Researcher: The target is a putative Pseudomonas hydrolase or acyltransferase of the alpha/beta superfamily, possibly just one domain of it.

Target sequence: MTTLKLAIKDFELNVSIRGQGSPLLLINGLGGLIRTFDPLREELADYRTTTLDVLGVGKSQMPRWPMRLPGHANLIAEMLKQLGINQVDVFGVSWGGALAQEFALRYPRMVRRLILAATSSGPAMLVKPADILDFCQKQQRKTAQA

Starting antibody Fv, numbered sequentially along each chain: VH: EVQLQESGPSLVKPSQTLSLTCSVTGDSVSNNPWSWIRKFPGNKLEYMGYILSDEITIYHPSLKSRISITRDTSKNQHYLQLSSVTTEDTATYYCANRRGYYWGEGTLVTVSA VL: DIVLTQSPATLSVTPGDSVSLSCRASQSVLDNLHWYQQKSHESPRLLIKYASTLFSGIPSRFSGSGSGTDFTLSINSVETEDFGMYFCQQIDQATRTFGGGTKLEIK

Predicted starting complex, target first:
Amino acid sequence: MTTLKLAIKDFELNVSIRGQGSPLLLINGLGGLIRTFDPLREELADYRTTTLDVLGVGKSQMPRWPMRLPGHANLIAEMLKQLGINQVDVFGVSWGGALAQEFALRYPRMVRRLILAATSSGPAMLVKPADILDFCQKQQRKTAQA
Amino acid sequence: EVQLQESGPSLVKPSQTLSLTCSVTGDSVSNNPWSWIRKFPGNKLEYMGYILSDEITIYHPSLKSRISITRDTSKNQHYLQLSSVTTEDTATYYCANRRGYYWGEGTLVTVSA
Amino acid sequence: DIVLTQSPATLSVTPGDSVSLSCRASQSVLDNLHWYQQKSHESPRLLIKYASTLFSGIPSRFSGSGSGTDFTLSINSVETEDFGMYFCQQIDQATRTFGGGTKLEIK
């Protein structure tokens, strides 16, 4: 597992990369931290997973103004490019699902598959590894949410 | 104040491995991604690649089979190795941070028989 | 690879003149373009980051503009210490590339 501060434009993002295999981007719900995905990442050992504290969260820089989804999507695209990741599967939880959709709309060539966990009920929902694996096994159909 | 200094041989024979060291003072090697750039005769610059961590390096595709960028955090240094050199690899080699804010002085390496 | 074409290759001016240097990218690099100065026997020095942001310590006579594929470095009232090479660099892709450079020389 590698955690690093990655400078993107005038911002610093806290980024974590774990595992070997197919590239998979994990996007937390609002306020989620890198470590929130630790249980899920243990079950995704065959994936090279990337996740981050989005701008204004955790160990990432606090912006002067709240950044809207397009801004976050642009930073994610630049982060992935700087990591040498040209195409990636994207998994988003709750608010992270909205960001994943914004990212897929703005950078369709960077997104191989889009997996959305619709977890609107109350406190942050932990997505079970089996749910991710089930989505991946059934992924002959991209579910467009845009 | 961050300072970078390249060191290594100024003359390398064809087919050998070019090895350079970048020594960093005023900051930790682990705090920044570090890069190597070279300038050919005729003022052409080539970005060779950068290291983000011991496990994550990004290389120019034309160099991918011959290049290695590594670091040693205990010595506060990062390194360039370029194998199987030819006269086309004659250039001034610079180390810099990935953002391009700090550059070494550069070192001329001539590849000649 | 993203090709950056700089023009003109050489620009001869008298100190006090104002000049513009062009960099054109083969595909959009958004605002992910830097400008460097390199004087003889010196290392490159960052002037402008992200197309238009003046780097710390750089004189305000330097400015950058443009986005996408067309970028301009402007020097208002060239001073004698400004003569040398100027390079654009795209950082939009992990495979970063430089332009061929513009030589600014005294007329």
């Amino acid at each position: 597992m590698t955690t690093l501060k990655l400078a993107i434009k005038d911002f610093e993002l806290n980024v974590s990369i774990r595992g070997q295999g197919s590239p998979l981007l994990l996007i937390n719900g609002l306020g989620g931290l890198i470590r929130t995905f630790d249980p899920l990442r243990e079950e995704l050992a065959d994936y090279r997973t990337t996740t981050l504290d989005v701008l204004g969260v955790g160990k990432s820089q606090m912006p002067r103004w709240p950044m809207r989804l397009p801004g976050h999507a642009n930073l994610i695209a630049e982060m992935l490019k700087q990591l040498g990741i040209n195409q990636v599967d994207v998994f988003g939880v709750s608010w992270g699902g909205a960001l994943a959709q914004e990212f897929a709309l703005r950078y369709p060539r960077m997104v191989r598959r889009l997996i959305l966990a619709a977890t609107s009920s109350g406190p942050a929902m932990l997505v079970k590894p089996a749910d991710i694996l089930d989505f991946c096994q059934k992924q002959q159909r991209k579910t467009a949410q845009a | 104040e961050v300072q970078l200094q390249e060191s290594g041989p100024s003359l390398v024979k064809p087919s050998q491995t070019l090895s350079l060291t970048c020594s960093v003072t005023g900051d930790s090697v682990s705090n920044n991604p570090w890069s190597w750039i070279r300038k050919f005769p005729g003022n052409k610059l080539e970005y060779m690649g950068y290291i983000l961590s011991d496990e994550i390096t990004i290389y120019h595709p034309s160099l991918k089979s011959r290049i290695s960028i590594t670091r040693d955090t205990s010595k506060n240094q990062h390194y360039l190795q370029l194998s199987s050199v030819t006269t086309e690899d004659t250039a001034t080699y610079y180390c810099a941070n990935r953002r391009g804010y700090y550059w070494g002085e550069g070192t001329l390496v001539t590849v000649s028989a | 690879d993203i090709v950056l074409t700089q023009s003109p290759a050489t620009l001869s001016v008298t100190p006090g003149d104002s000049v513009s240097l062009s960099c054109r990218a083969s595909q959009s690099v958004l605002d992910n373009l830097h400008w460097y100065q390199q004087k003889s026997h010196e290392s490159p020095r960052l002037l402008i980051k992200y197309a238009s942001t003046l780097f710390s310590g750089i004189p305000s006579r330097f400015s950058g503009s443009g986005s996408g594929t067309d970028f301009t470095l402007s020097i208002n009232s060239v001073e004698t210490e400004d003569f040398g090479m100027y390079f654009c660099q795209q950082i939009d892709q992990a495979t970063r590339t430089f332009g061929g450079g513009t030589k600014l020389e005294i007329k």

Modeller: All structures and outcomes here are computed predictions, and none comes from an assay.

Researcher: What does heavy D54E, in CDR-H2, do?

Modeller: It is predicted to strengthen binding and becomes the baseline. Neither acid keeps in contact with the target. Neighbouring heavy S53 now rests against target T2, while heavy Y50 loses a hydrogen bond to target Q82. The longer side chain may shift the loop, but the contacts give no clear explanation.

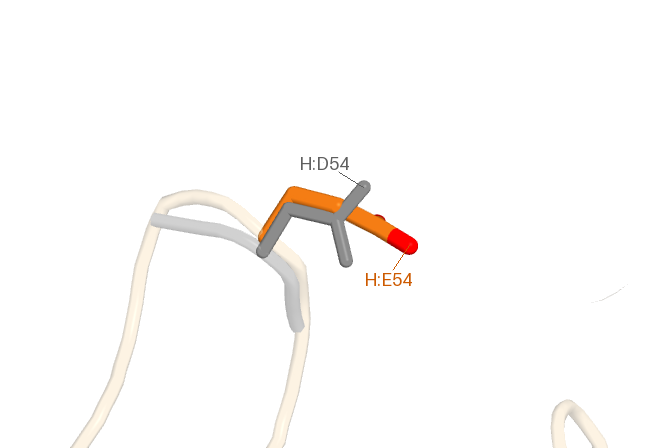
Heavy D54E has no target residue near enough to draw; close-ups show old side chains in gray, new ones in orange and target residues in blue. Throughout, dashed lines are the polar contacts of just the one model drawn; some don't hold up in repeat predictions, and the text doesn't count them.

Researcher: And light D92T, in CDR-L3?

Modeller: This mutant is predicted to weaken binding sharply, so the baseline stays. The aspartate forms a salt bridge with K81 on a target helix, despite lying near the like-charged E78. With threonine, no reliable complex emerges. Losing the charge pair probably contributes, and a branched side chain may also fit poorly.

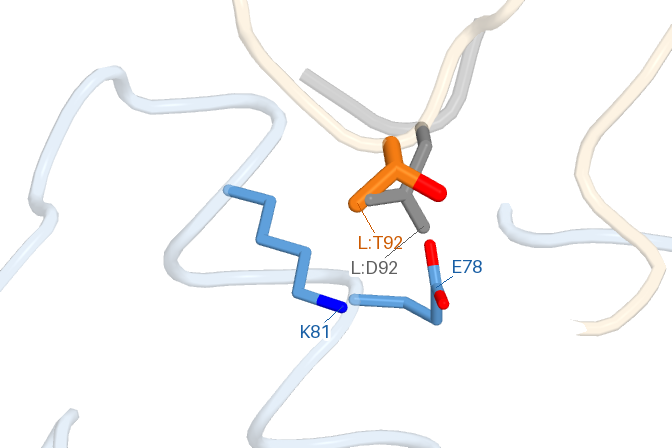
Light D92T with target E78 and K81.

Researcher: What about heavy S30G, in CDR-H1?

Modeller: Predicted binding is essentially unchanged, and the serine stays. Neither residue engages the target. Heavy S53 stops resting against target T2 at no evident cost, so that contact alone seems to matter little.

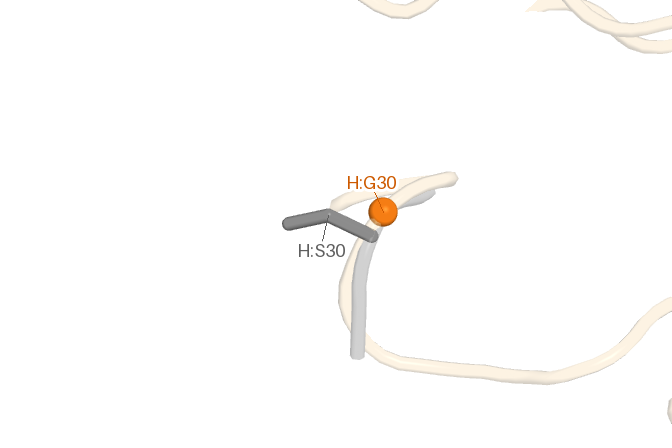
Heavy S30G, with no target residue near enough to draw.

Researcher: How does heavy I56R, in CDR-H2, fare?

Modeller: It is predicted to weaken binding severely and is dropped. Isoleucine sits against target T2 and I17, whereas the arginine mutant has no dependable placement on the target. A long, charged side chain likely suits this largely nonpolar patch poorly, especially with target R48 nearby.

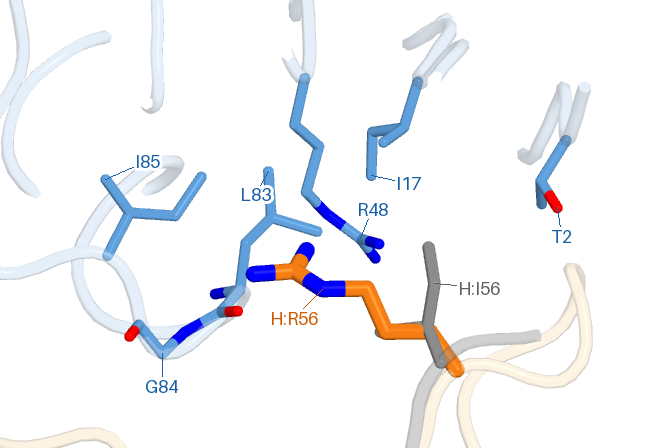
Heavy I56R, laid onto the earlier design's pose, with target T2, I17, R48, L83, G84 and I85.

Researcher: And heavy T57I, next door?

Modeller: It makes no real difference to predicted binding, so the baseline holds. Neither threonine nor isoleucine has a lasting target contact, and the added hydrophobic surface apparently finds nothing to cover.

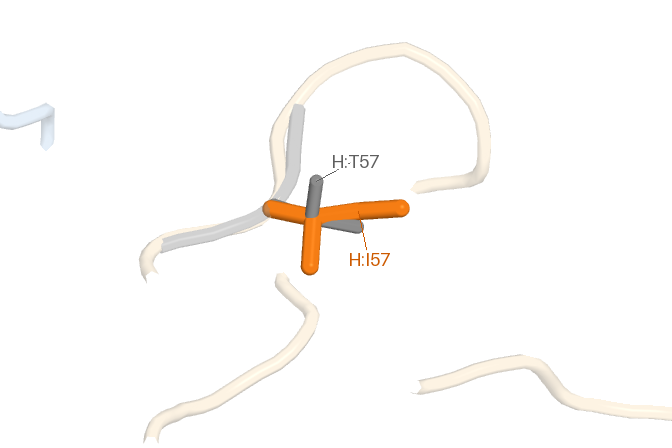
Heavy T57I, with no target residue close enough to show.

Researcher: What happens with heavy E55F, in the same loop?

Modeller: That mutation is predicted to weaken binding and is not kept. Glutamate hydrogen-bonds to target T2 and the backbone of target M1. Phenylalanine only grazes T2, and heavy S53 loses its packing there too. The target's N-terminus seems to favor a polar partner, which the ring cannot provide.

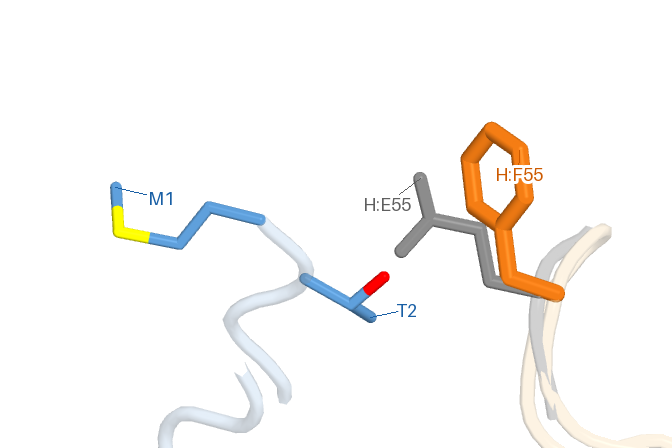
Heavy E55F with target M1 and T2.

Researcher: What about light K49F, in the framework?

Modeller: It is predicted to weaken binding, so lysine stays. Lysine makes a salt bridge with D10 in a target loop, and phenylalanine offers no steady contact in its place. A framework residue can evidently be part of the binding surface.

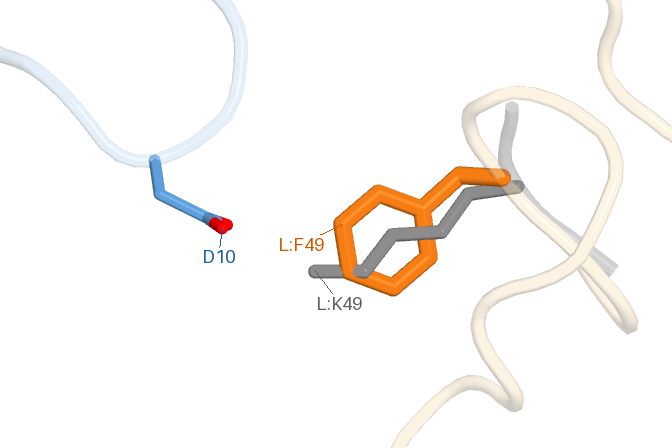
Light K49F with target D10.

Researcher: And light Y50D, in CDR-L2?

Modeller: Predicted binding stays about level, and the baseline is unchanged. Tyrosine lies against target K9 and hydrogen-bonds to its backbone. Aspartate keeps the packing and trades that bond for a salt bridge with K9, while light N32 gains a hydrogen bond to the same lysine. But the new acid is close to target D10, so gains and costs may cancel.

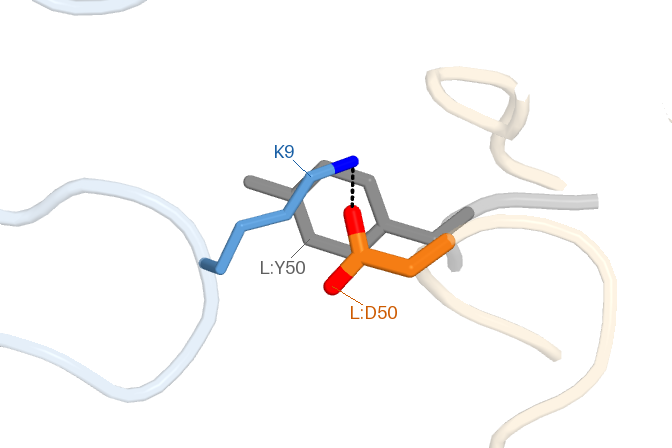
Light Y50D with target K9.

Researcher: What does light N32K, in CDR-L1, do?

Modeller: It is predicted to weaken binding greatly and is set aside. Asparagine hydrogen-bonds to target E78. Lysine might seem a natural partner for that acid, yet the model cannot settle on a bound arrangement. Target K9 and K81 are also close, so repulsion or crowding is a plausible cause.

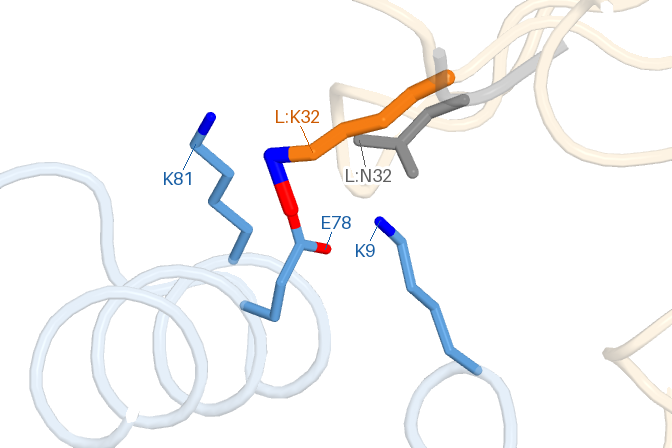
Light N32K with target K9, E78 and K81.

Researcher: How about heavy P33Q, in CDR-H1?

Modeller: This mutant is predicted to strengthen binding and becomes the baseline, carrying heavy D54E with it. Proline has no steady target contact, whereas glutamine hydrogen-bonds to the backbone of K5 in a target strand. Its amide apparently reaches a polar group that proline cannot use.

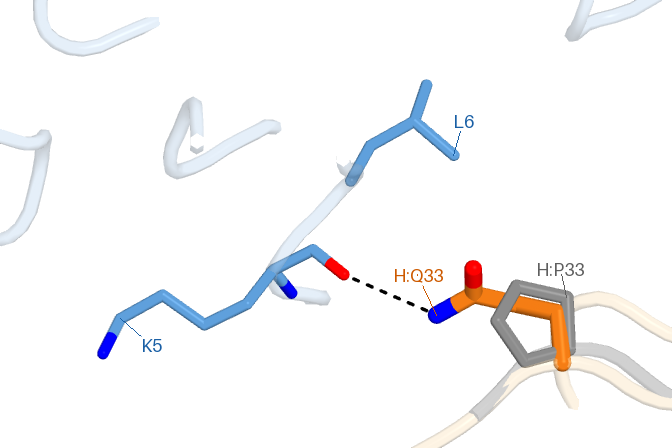
Heavy P33Q with target K5 and L6.

Researcher: And light A94L, in CDR-L3?

Modeller: It is predicted to weaken binding markedly, so alanine stays. Alanine just brushes target K81, Q82 and G84, around the end of the helix, and leucine yields no trustworthy complex. Those light contacts may mark a tight space with little room for a larger side chain.

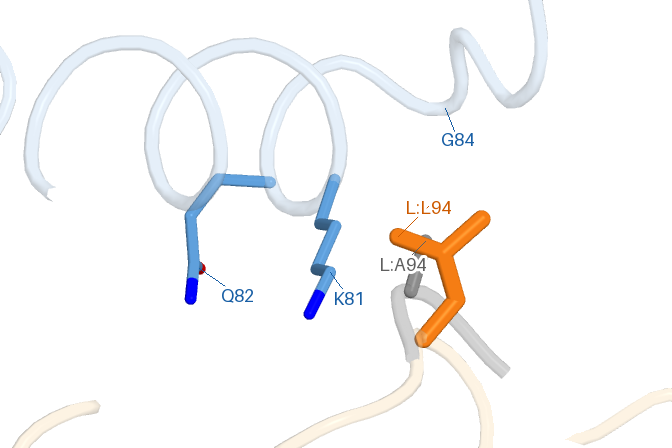
Light A94L with target K81, Q82 and G84.

Researcher: What about heavy I56L?

Modeller: Predicted binding hardly moves, and isoleucine is retained. Its packing on target T2 and I17 gives way to glancing contacts with target I17, R48 and L83. Given the arginine result, nonpolar character and moderate size seem more important here than exact shape.

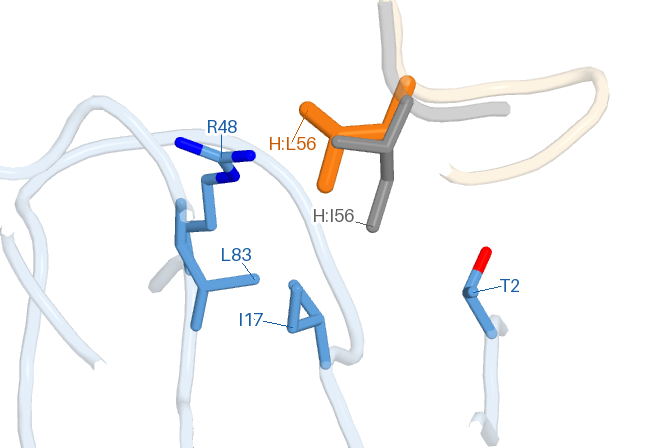
Heavy I56L with target T2, I17, R48 and L83.

Researcher: How does light Y50E fare?

Modeller: It is about neutral for predicted binding and is not adopted. Glutamate still lies against target K9, but loses tyrosine's backbone hydrogen bond and sits near the like-charged target D10. Unlike aspartate, it forms no salt bridge. Light N32 again picks up a hydrogen bond to K9, which may compensate.

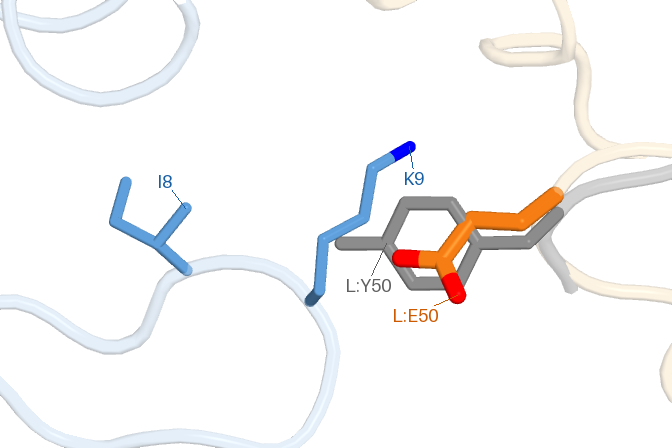
Light Y50E with target I8 and K9.

Researcher: And light Y50W?

Modeller: Predicted binding is much the same, so tyrosine stays. Tryptophan covers target K9 and D10 without the backbone hydrogen bond, and light N32 bonds to K9. Elsewhere, heavy L52 loses its packing on target L4, and heavy S53 its hydrogen bond to target T2. Rings and acids all lie against K9, which may explain this position's tolerance.

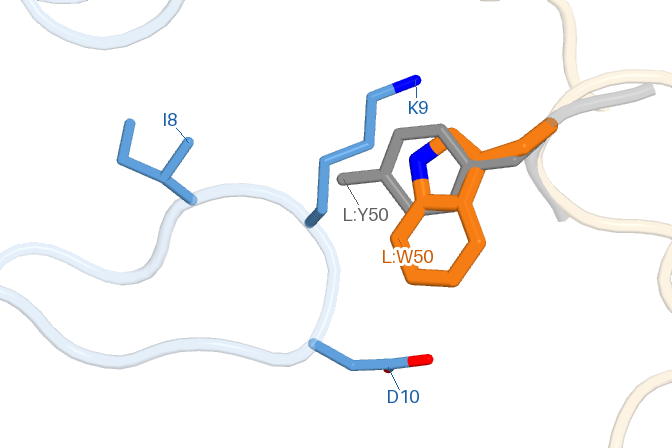
Light Y50W with target I8, K9 and D10.

Researcher: What does light R96H, in CDR-L3, do?

Modeller: It leaves predicted binding roughly where it is, and the baseline stands. Histidine preserves arginine's hydrogen bond to target Q82, suggesting that the bond matters more than the charge. Heavy Q33 and R98 gain packing on target L6 and Q82 respectively. Light N32 gains a hydrogen bond to target K9, while light Y50 loses its bond to that residue's backbone.

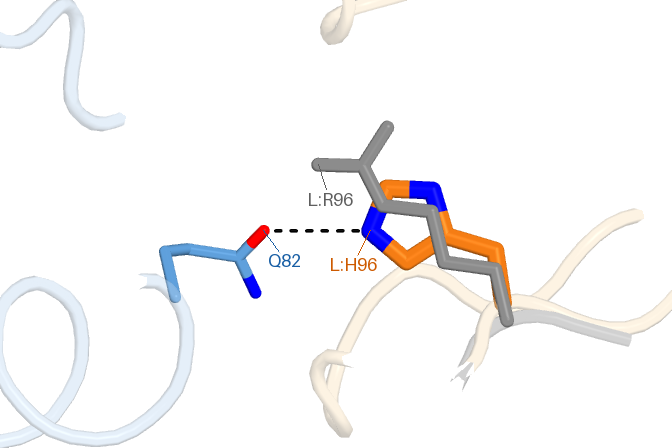
Light R96H with target Q82.

Researcher: And light D92N?

Modeller: It is predicted to weaken binding, though less than threonine does, and is not kept. Aspartate packs against target K81 and forms a salt bridge, whereas asparagine makes only a hydrogen bond to it. Heavy S53 also loses its hydrogen bond to target T2. Since the amide has nearly the same shape, the negative charge seems worth having even beside target E78.

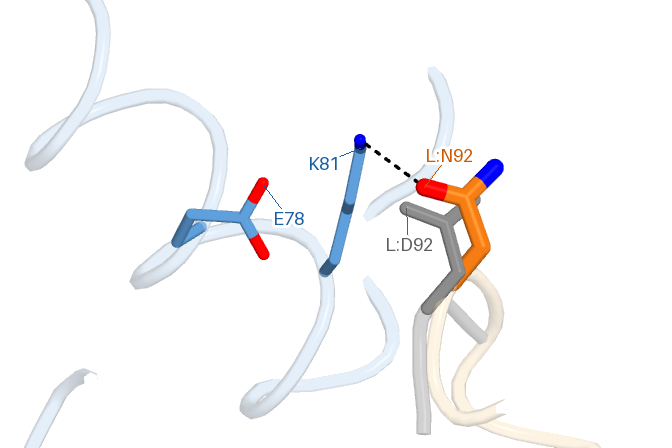
Light D92N with target E78 and K81.

Researcher: Which design comes out best overall?

Modeller: The one with heavy D54E and heavy P33Q. It is predicted to bind far more strongly than the starting antibody, with a confidently modelled interface.

Final sequence: VH: EVQLQESGPSLVKPSQTLSLTCSVTGDSVSNNQWSWIRKFPGNKLEYMGYILSEEITIYHPSLKSRISITRDTSKNQHYLQLSSVTTEDTATYYCANRRGYYWGEGTLVTVSA VL: DIVLTQSPATLSVTPGDSVSLSCRASQSVLDNLHWYQQKSHESPRLLIKYASTLFSGIPSRFSGSGSGTDFTLSINSVETEDFGMYFCQQIDQATRTFGGGTKLEIK

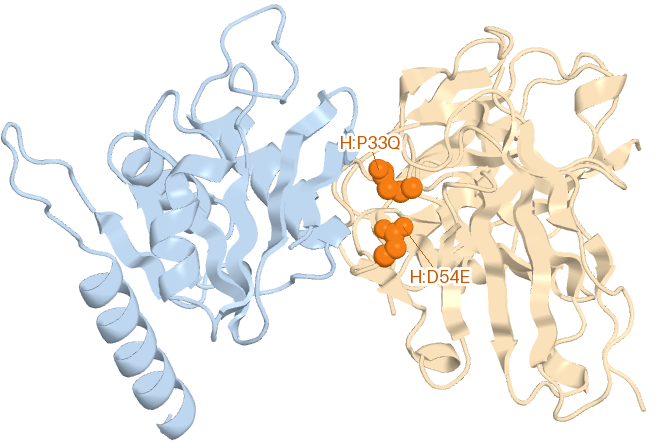
The whole final complex, with the target pale blue, the binder pale orange and the side chains that differ from the start as orange spheres.

Researcher: What does this target want from a binder?

Modeller: On the light chain, the predictions favor matched charges: an acid at 92 for target K81 and a lysine at 49 for target D10. They also favor asparagine at light 32 for target E78 and a small residue at light 94. Light 96 can bond to target Q82 with arginine or histidine, and light 50 accepts rings or acids.

On the heavy chain, they favor glutamine at 33 for the target K5 backbone, glutamate at 55 for the target's N-terminus, and isoleucine or leucine at 56 near target I17. Glutamate at heavy 54 helps for unclear reasons, while the changes at heavy 30 and 57 matter little.

Other modelled contacts go untested: heavy Y50, heavy R98 and light I91 bond to target Q82, heavy L52 covers target L4 and L83, and heavy R99 and light D31 engage target K9. The predictions argue against removing the salt bridges at light 49 and 92, adding long positive side chains at heavy 56 or light 32, putting a nonpolar ring at heavy 55, and adding bulk at light 94.